Nanobody variants against a plasmid stabilization system protein

Target, a plasmid stabilization system protein: MTRIELAPEVADDFEWILDHLDHYRANDPAARIREIIDAIGVLASNPLIGRPTDNDNRELVIGRRSHGYLALYRYVAGIDTVFVLAVRSQREAGFER

Starting nanobody (VHH): EVQLVESGGGVVQPGRSLRLSCAASGFTFRRYAMHWVRQAPGKGLEWIGYIFLWVYSVYNPSLKSLVTISRDDSTNTLYLQMNSLRAEDTAIYYCAKLEGDYISLTQPADLDYWGKGTLVTVSS

The site on the target combines a strand, R3 to L6, with helical stretches spanning roughly P8 to D22 and A30 to G41. In the starting design, R30 and R31 of CDR1 face the target's acidic D12 and E15. CDR2 residues 52 to 56 cover a largely hydrophobic surface around target F14 and I37, and CDR3 runs along the strand, hydrogen bonding backbone to backbone. Numbering is sequential along each chain and follows no antibody scheme.

Every structure and outcome here is computed, and nothing is measured. Each variant is built on and compared with the baseline, the best design so far.

Assuming the binder acquires R30H, the complex is predicted to be about as stable as before. Arginine forms salt bridges with target D12 and E15, whereas histidine hydrogen bonds to D12 and still rests against E15. A full positive charge appears unnecessary here. The starting design remains the baseline.

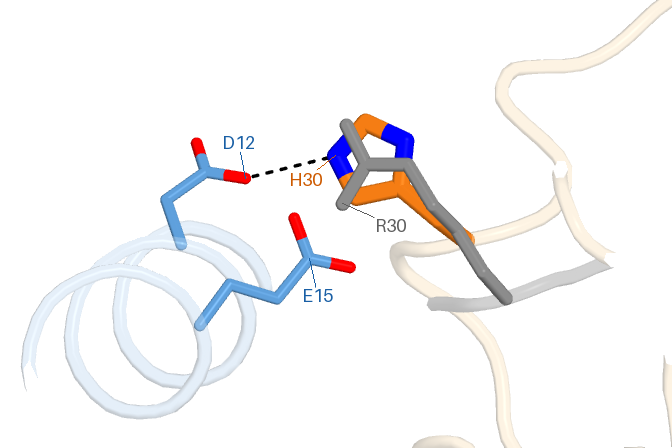
R30H beside target D12 and E15, with the old side chain in gray, the new one in orange and target residues in blue. Only one of the repeated predictions is pictured each time, with dashes for its possible hydrogen bonds; the description keeps to bonds found in a majority of the models.

Y56W seems to leave predicted affinity intact. Tyrosine lies against target R34 and I37 and hydrogen bonds to D38. Tryptophan gives up that bond and the R34 contact but touches I37 and D38, suggesting that either aromatic ring can cover this part of the helix. The baseline keeps Y56.

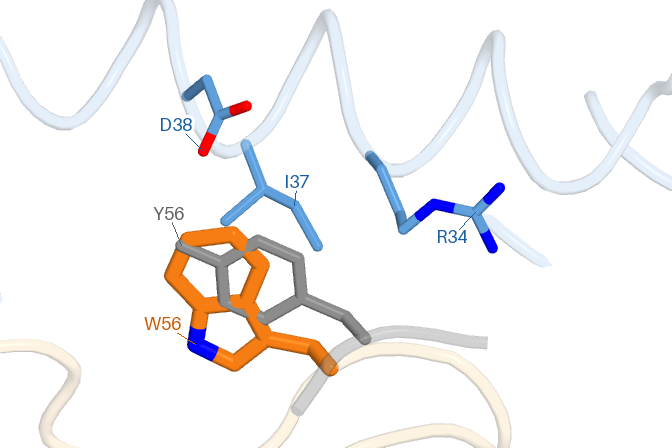
Y56W with target R34, I37 and D38.

The modelled interaction between the target and the R31D+L105Q variant suffers. In the baseline, R31 pairs with target D12, while L105 bonds to the backbone of target I4 and sits among I4, L6 and I37. The variant cannot be placed reliably, so its contacts are unknown. Charge repulsion and lost hydrophobic contact are both plausible, but the substitutions cannot be judged separately. Neither is kept.

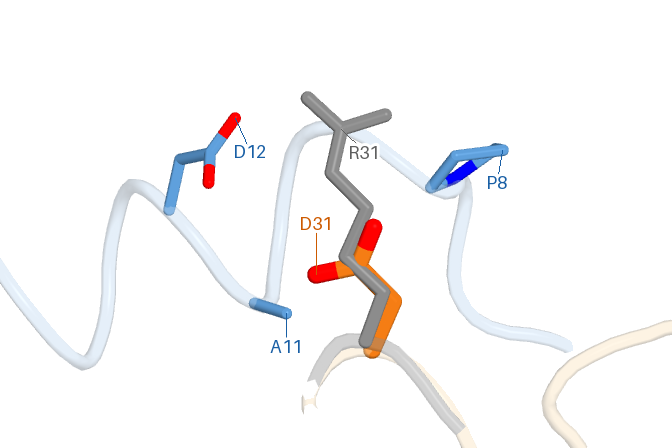
R31D with target P8, A11 and D12.

With F52Y, the complex is expected to be more stable. The ring stays among target L6, A11, F14 and I37, and the added hydroxyl hydrogen bonds to the backbone of A11. The gain probably comes from adding a polar anchor without giving up any of the hydrophobic fit. F52Y enters the baseline.

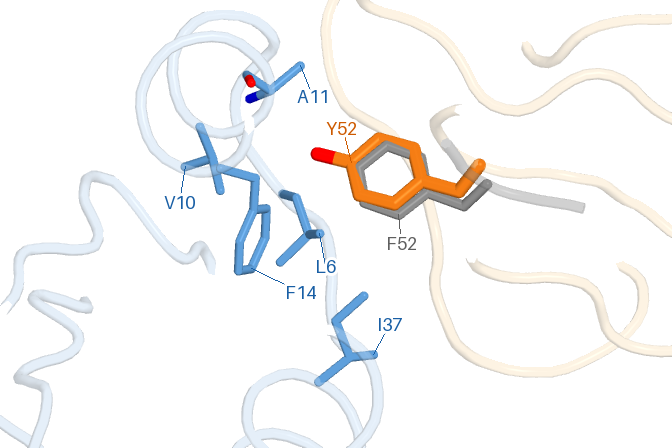
F52Y with target L6, V10, A11, F14 and I37.

Y52H seems to diminish predicted affinity. No dependable binding geometry emerges to compare with tyrosine's ring contacts and its bond to target A11. Histidine is smaller and more polar than either tyrosine or phenylalanine, and may fill this hydrophobic patch poorly. Y52 stays.

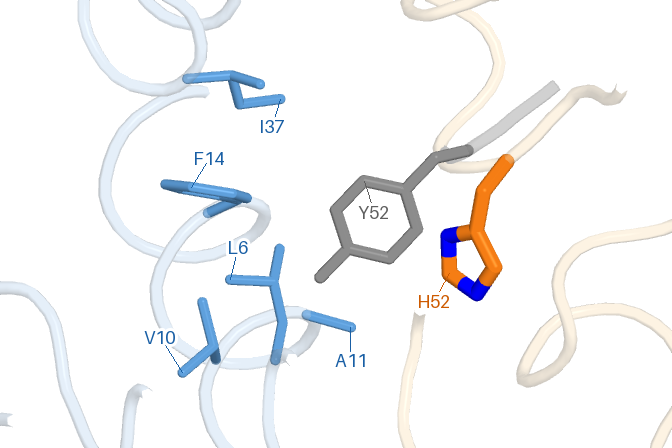
Y52H with target L6, V10, A11, F14 and I37.

The computed interaction with the target benefits from W54R. Tryptophan leans on target L18, whereas arginine forms salt bridges with the surrounding E15, D19 and D22. Binder V55 picks up the L18 contact, and binder R30 lets go of E15. A flexible polar side chain plausibly suits this acidic helix face better than a bulky aromatic one. W54R is carried forward.

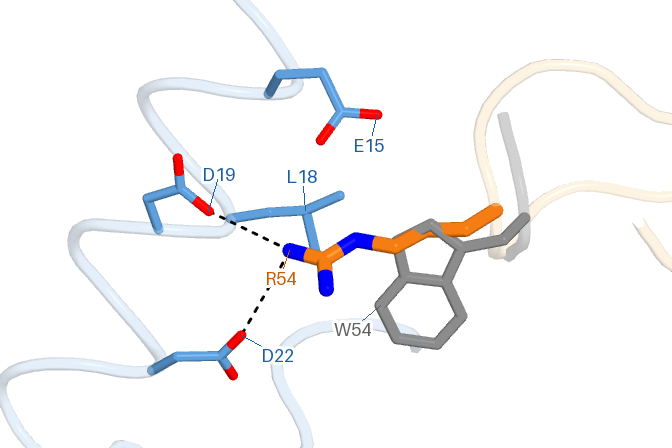
W54R with target E15, L18, D19 and D22.

If the binder takes on Y102W, the complex is predicted to be less stable. Tryptophan retains tyrosine's contacts with target E5, L6, A7 and F83 and adds P8, while binder S104 and T106 gain hydrogen bonds to the target strand. These contacts do not explain the decline. The substitution is dropped.

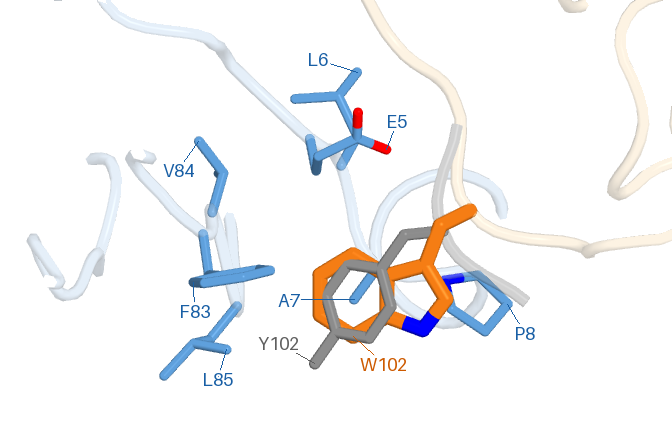
Y102W with target E5 to P8 and F83 to L85.

S104F appears to enhance modelled affinity. Serine only grazes target R3, I4 and E5, but phenylalanine settles against I4, G41 and A44, between strand and helix. The rest of the loop adjusts: binder D101 gains a backbone hydrogen bond with target L6, and binder Y102 leaves L6 to touch R3 and hydrogen bond to E5. Burial of more nonpolar surface is a likely reason for the gain. S104F joins the baseline.

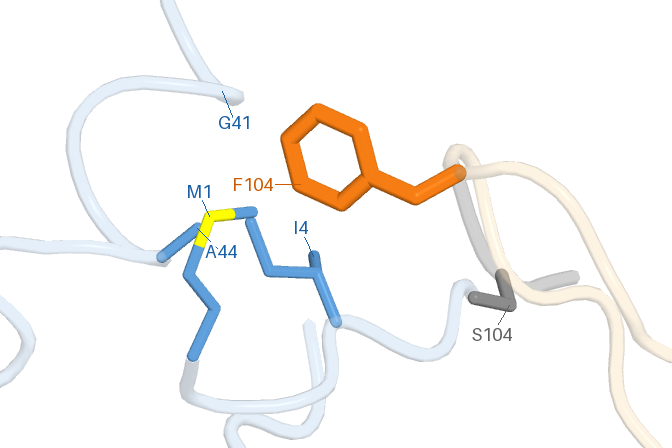
S104F with target M1, I4, G41 and A44, the old binder laid onto the new pose.

The predicted interaction between the target and the R31G variant weakens. Arginine lies across target P8 and A11 and forms a salt bridge with D12, while glycine hardly reaches the surface. Binder Y52 also loses its bond to target A11, and binder I103 its hold on target I4. Lost side-chain contact or a more flexible loop could be responsible. R31 is retained.

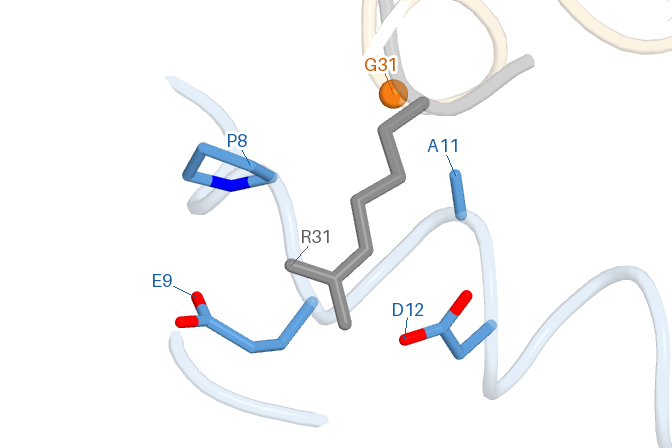
R31G with target P8, E9, A11 and D12.

Given R31E, the complex is expected to be about as stable as the baseline. Glutamate preserves the contacts with target P8 and A11, although it replaces the salt bridge with a like charge near D12. Set beside glycine, this suggests that covering P8 and A11 matters more than the sign of the charge. The baseline is unchanged.

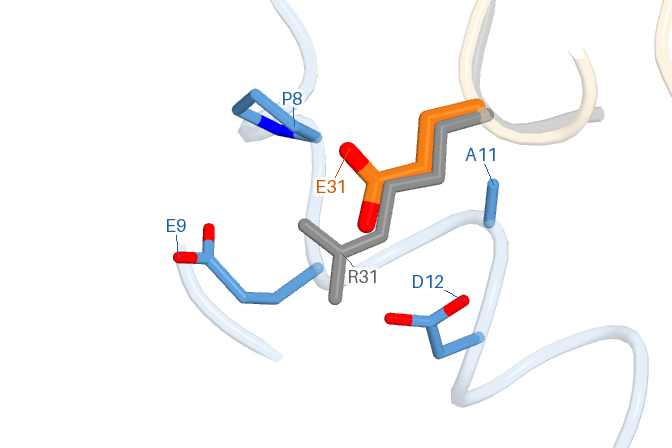
R31E with target P8, E9, A11 and D12.

R54N seems to preserve computed affinity. In the current baseline, arginine pairs with target E15, and asparagine makes no lasting contact with the target. Binder R30, however, regains its salt bridge to E15. That may compensate, or the earlier benefit of W54R may owe much to removing tryptophan. R54 stays in place.

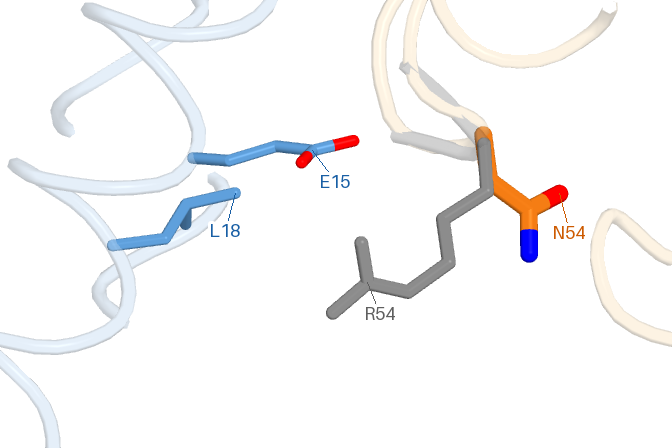
R54N with target E15 and L18.

The modelled interaction is essentially unaffected by I103T. Isoleucine bonds to target I4 through the backbone and touches I4, L6 and I37, whereas threonine merely brushes I4 and E5. The backbone bond between binder D101 and target L6 also disappears. The contacts do not show why these losses are tolerated. The baseline keeps I103.

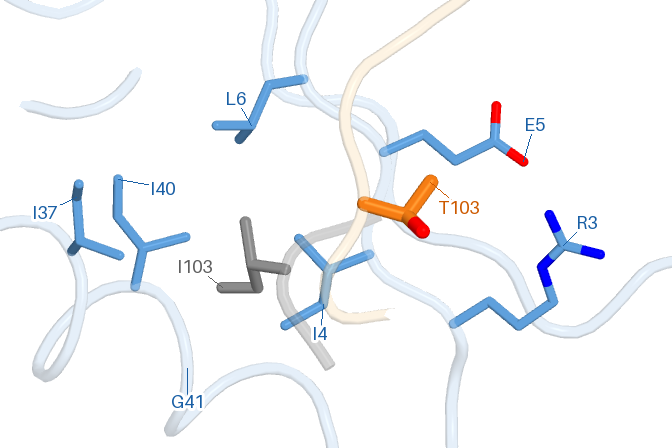
I103T with target R3 to L6, I37, I40 and G41.

Assuming the binder acquires D101H+Y102N, the complex is predicted to be far more stable. H101 keeps aspartate's backbone bond with target L6, adds a backbone hydrogen bond to E5, and rests on L6 and P8. N102 trades tyrosine's contacts with target R3 and E5 for contact with I4 and a bond to its backbone. Binder F104 now reaches target I37 and I40, although binder Y52 and I103 lose their hydrogen bonds to the target backbone. The loop may fit the strand better, and removing a negative charge near target E5 may help, but neither substitution can take the credit alone. Both enter the baseline.

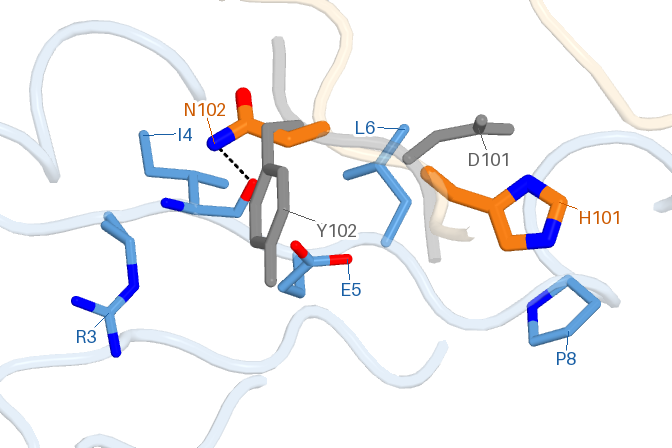
D101H+Y102N with target R3, I4, E5, L6 and P8.

Y52R seems to diminish predicted affinity sharply. Tyrosine touches target L6, A11, F14 and I37, and arginine retains only L6. Binder I103 and F104 also lose contact with target I37. A charged, flexible side chain is probably a poor replacement for a ring at the hydrophobic center of the site. The baseline keeps Y52.

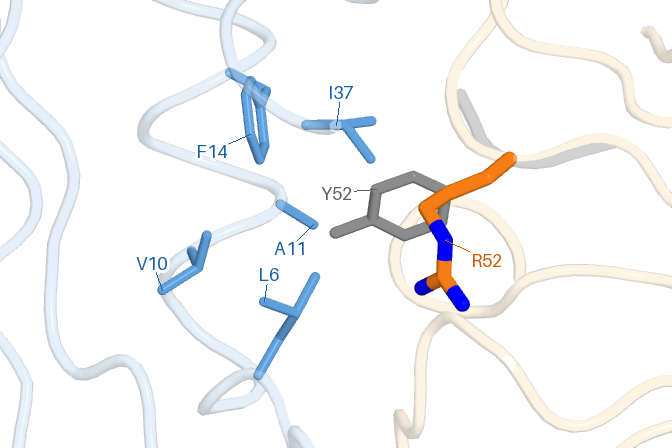
Y52R with target L6, V10, A11, F14 and I37.

The computed interaction between the target and the L53R variant suffers greatly. Leucine sits against target A11 and F14, while arginine turns to E15 and L18 and forms a salt bridge with E15. The new charge pair apparently cannot make up for uncovering the hydrophobic patch, even though arginine is accepted at neighboring position 54. L53 is retained.

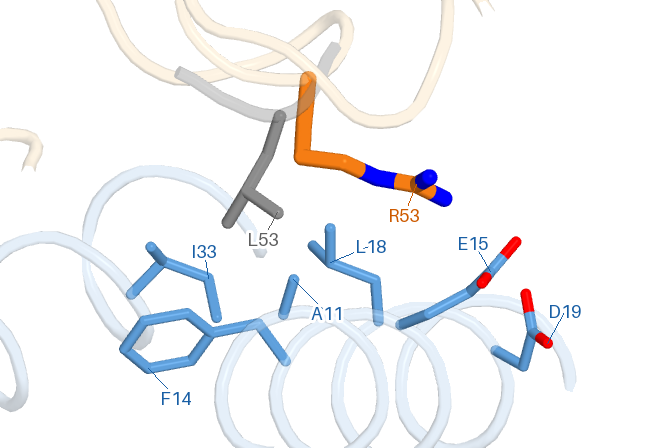
L53R with target A11, F14, E15, L18, D19 and I33.

With R31I+N102Y, the complex is expected to be less stable. I31 still covers target P8 and A11 but cannot pair with D12. The restored Y102 touches target R3, I4 and E5 and hydrogen bonds to E5, replacing asparagine's bond to the I4 backbone. Binder H101 loses its bond to E5, and binder Y52 its contact with A11. Since R31E tolerates loss of the salt bridge, position 102 is a reasonable suspect, though this variant does not isolate it. Neither substitution is kept.

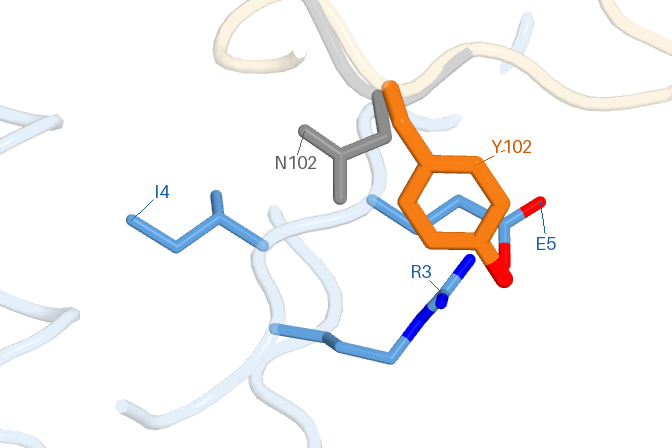
N102Y with target R3, I4 and E5.

F104Y appears to leave modelled affinity where it is. Both rings contact target I4, I37, I40 and G41, and the hydroxyl adds hydrogen bonds to the backbone of I37 and G41. Those bonds may only repay the cost of taking the hydroxyl out of water. F104 stays.

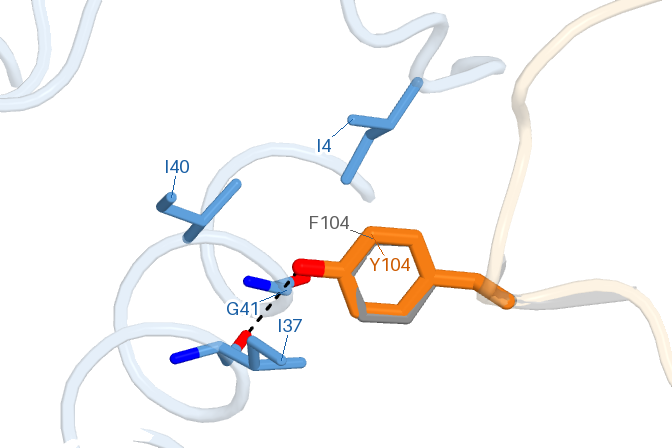
F104Y with target I4, I37, I40 and G41.

The predicted interaction between the target and the S57K variant is about the same as the baseline's. Serine makes only glancing contact with target R34, and K57 gains a backbone hydrogen bond to it. The lysine charge finds no salt-bridge partner, which fits a position at the rim of the interface. S57K is not carried forward.

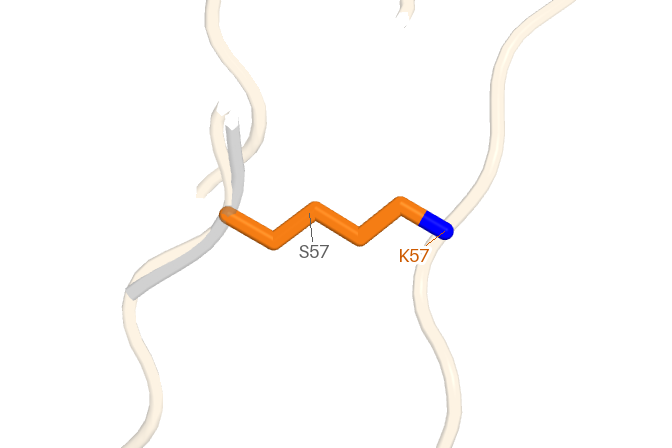
S57K, with no target residue close enough to be drawn.

If the binder takes on R31Y+Y52V, the complex is predicted to be far less stable. Y31 keeps the contacts with target P8 and A11 and exchanges the D12 salt bridge for a hydrogen bond. V52 has no consistent contact with the target, leaving tyrosine's place among L6, A11, F14 and I37 unfilled. The other variants at 52 make the missing ring a likely cause, but a contribution from R31Y cannot be excluded. Both are dropped.

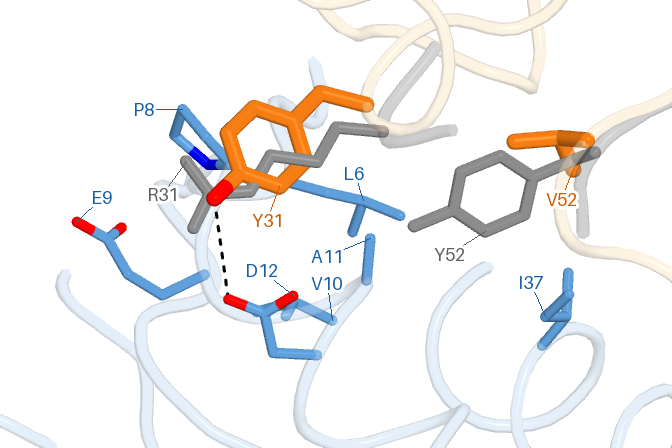
R31Y+Y52V with target L6, P8 to D12, and I37.

The best design overall carries F52Y+W54R+D101H+Y102N+S104F. It is predicted to bind far better than the starting design, and its interface is modelled with confidence.

Final nanobody: EVQLVESGGGVVQPGRSLRLSCAASGFTFRRYAMHWVRQAPGKGLEWIGYIYLRVYSVYNPSLKSLVTISRDDSTNTLYLQMNSLRAEDTAIYYCAKLEGHNIFLTQPADLDYWGKGTLVTVSS

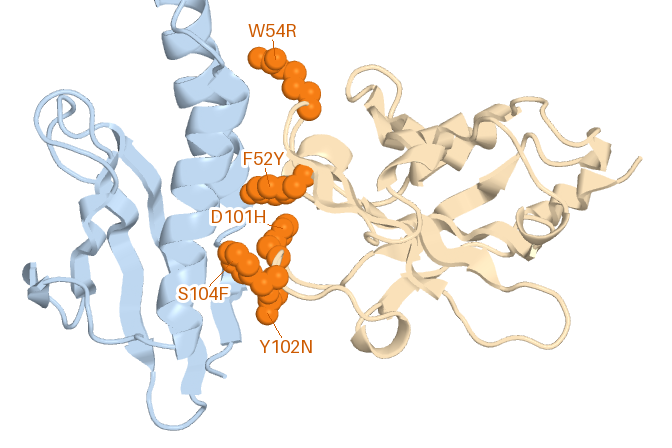
The whole final complex, with the target in pale blue, the binder in pale orange and the side chains that differ from the start as orange spheres.

The predictions favor a binder that covers the target's hydrophobic surface around L6, A11, F14 and I37. Binder position 52 is best served by a six-membered aromatic ring, with tyrosine ahead of phenylalanine, and position 53 by a nonpolar side chain such as leucine. Position 104 favors phenylalanine or tyrosine, reaching between target I4 and the helix at I37 to G41. Along the target strand, the preferred combination is binder H101 with N102, which hydrogen bond to the backbone of target L6 and I4.

Around this core, the predictions allow more freedom. Binder position 31 favors a side chain long enough to cover target P8 and A11, with either charge accepted. Position 54 suits a polar residue facing the acidic helix, and the substitutions tried at 30, 56, 57 and 103 make little difference. The changes to avoid are arginine at 52 or 53, histidine and probably valine at 52, glycine at 31, and tryptophan at 54 or 102. An added salt bridge or hydrogen bond does not reliably improve predicted binding, least of all when it costs hydrophobic contact at the center of the site.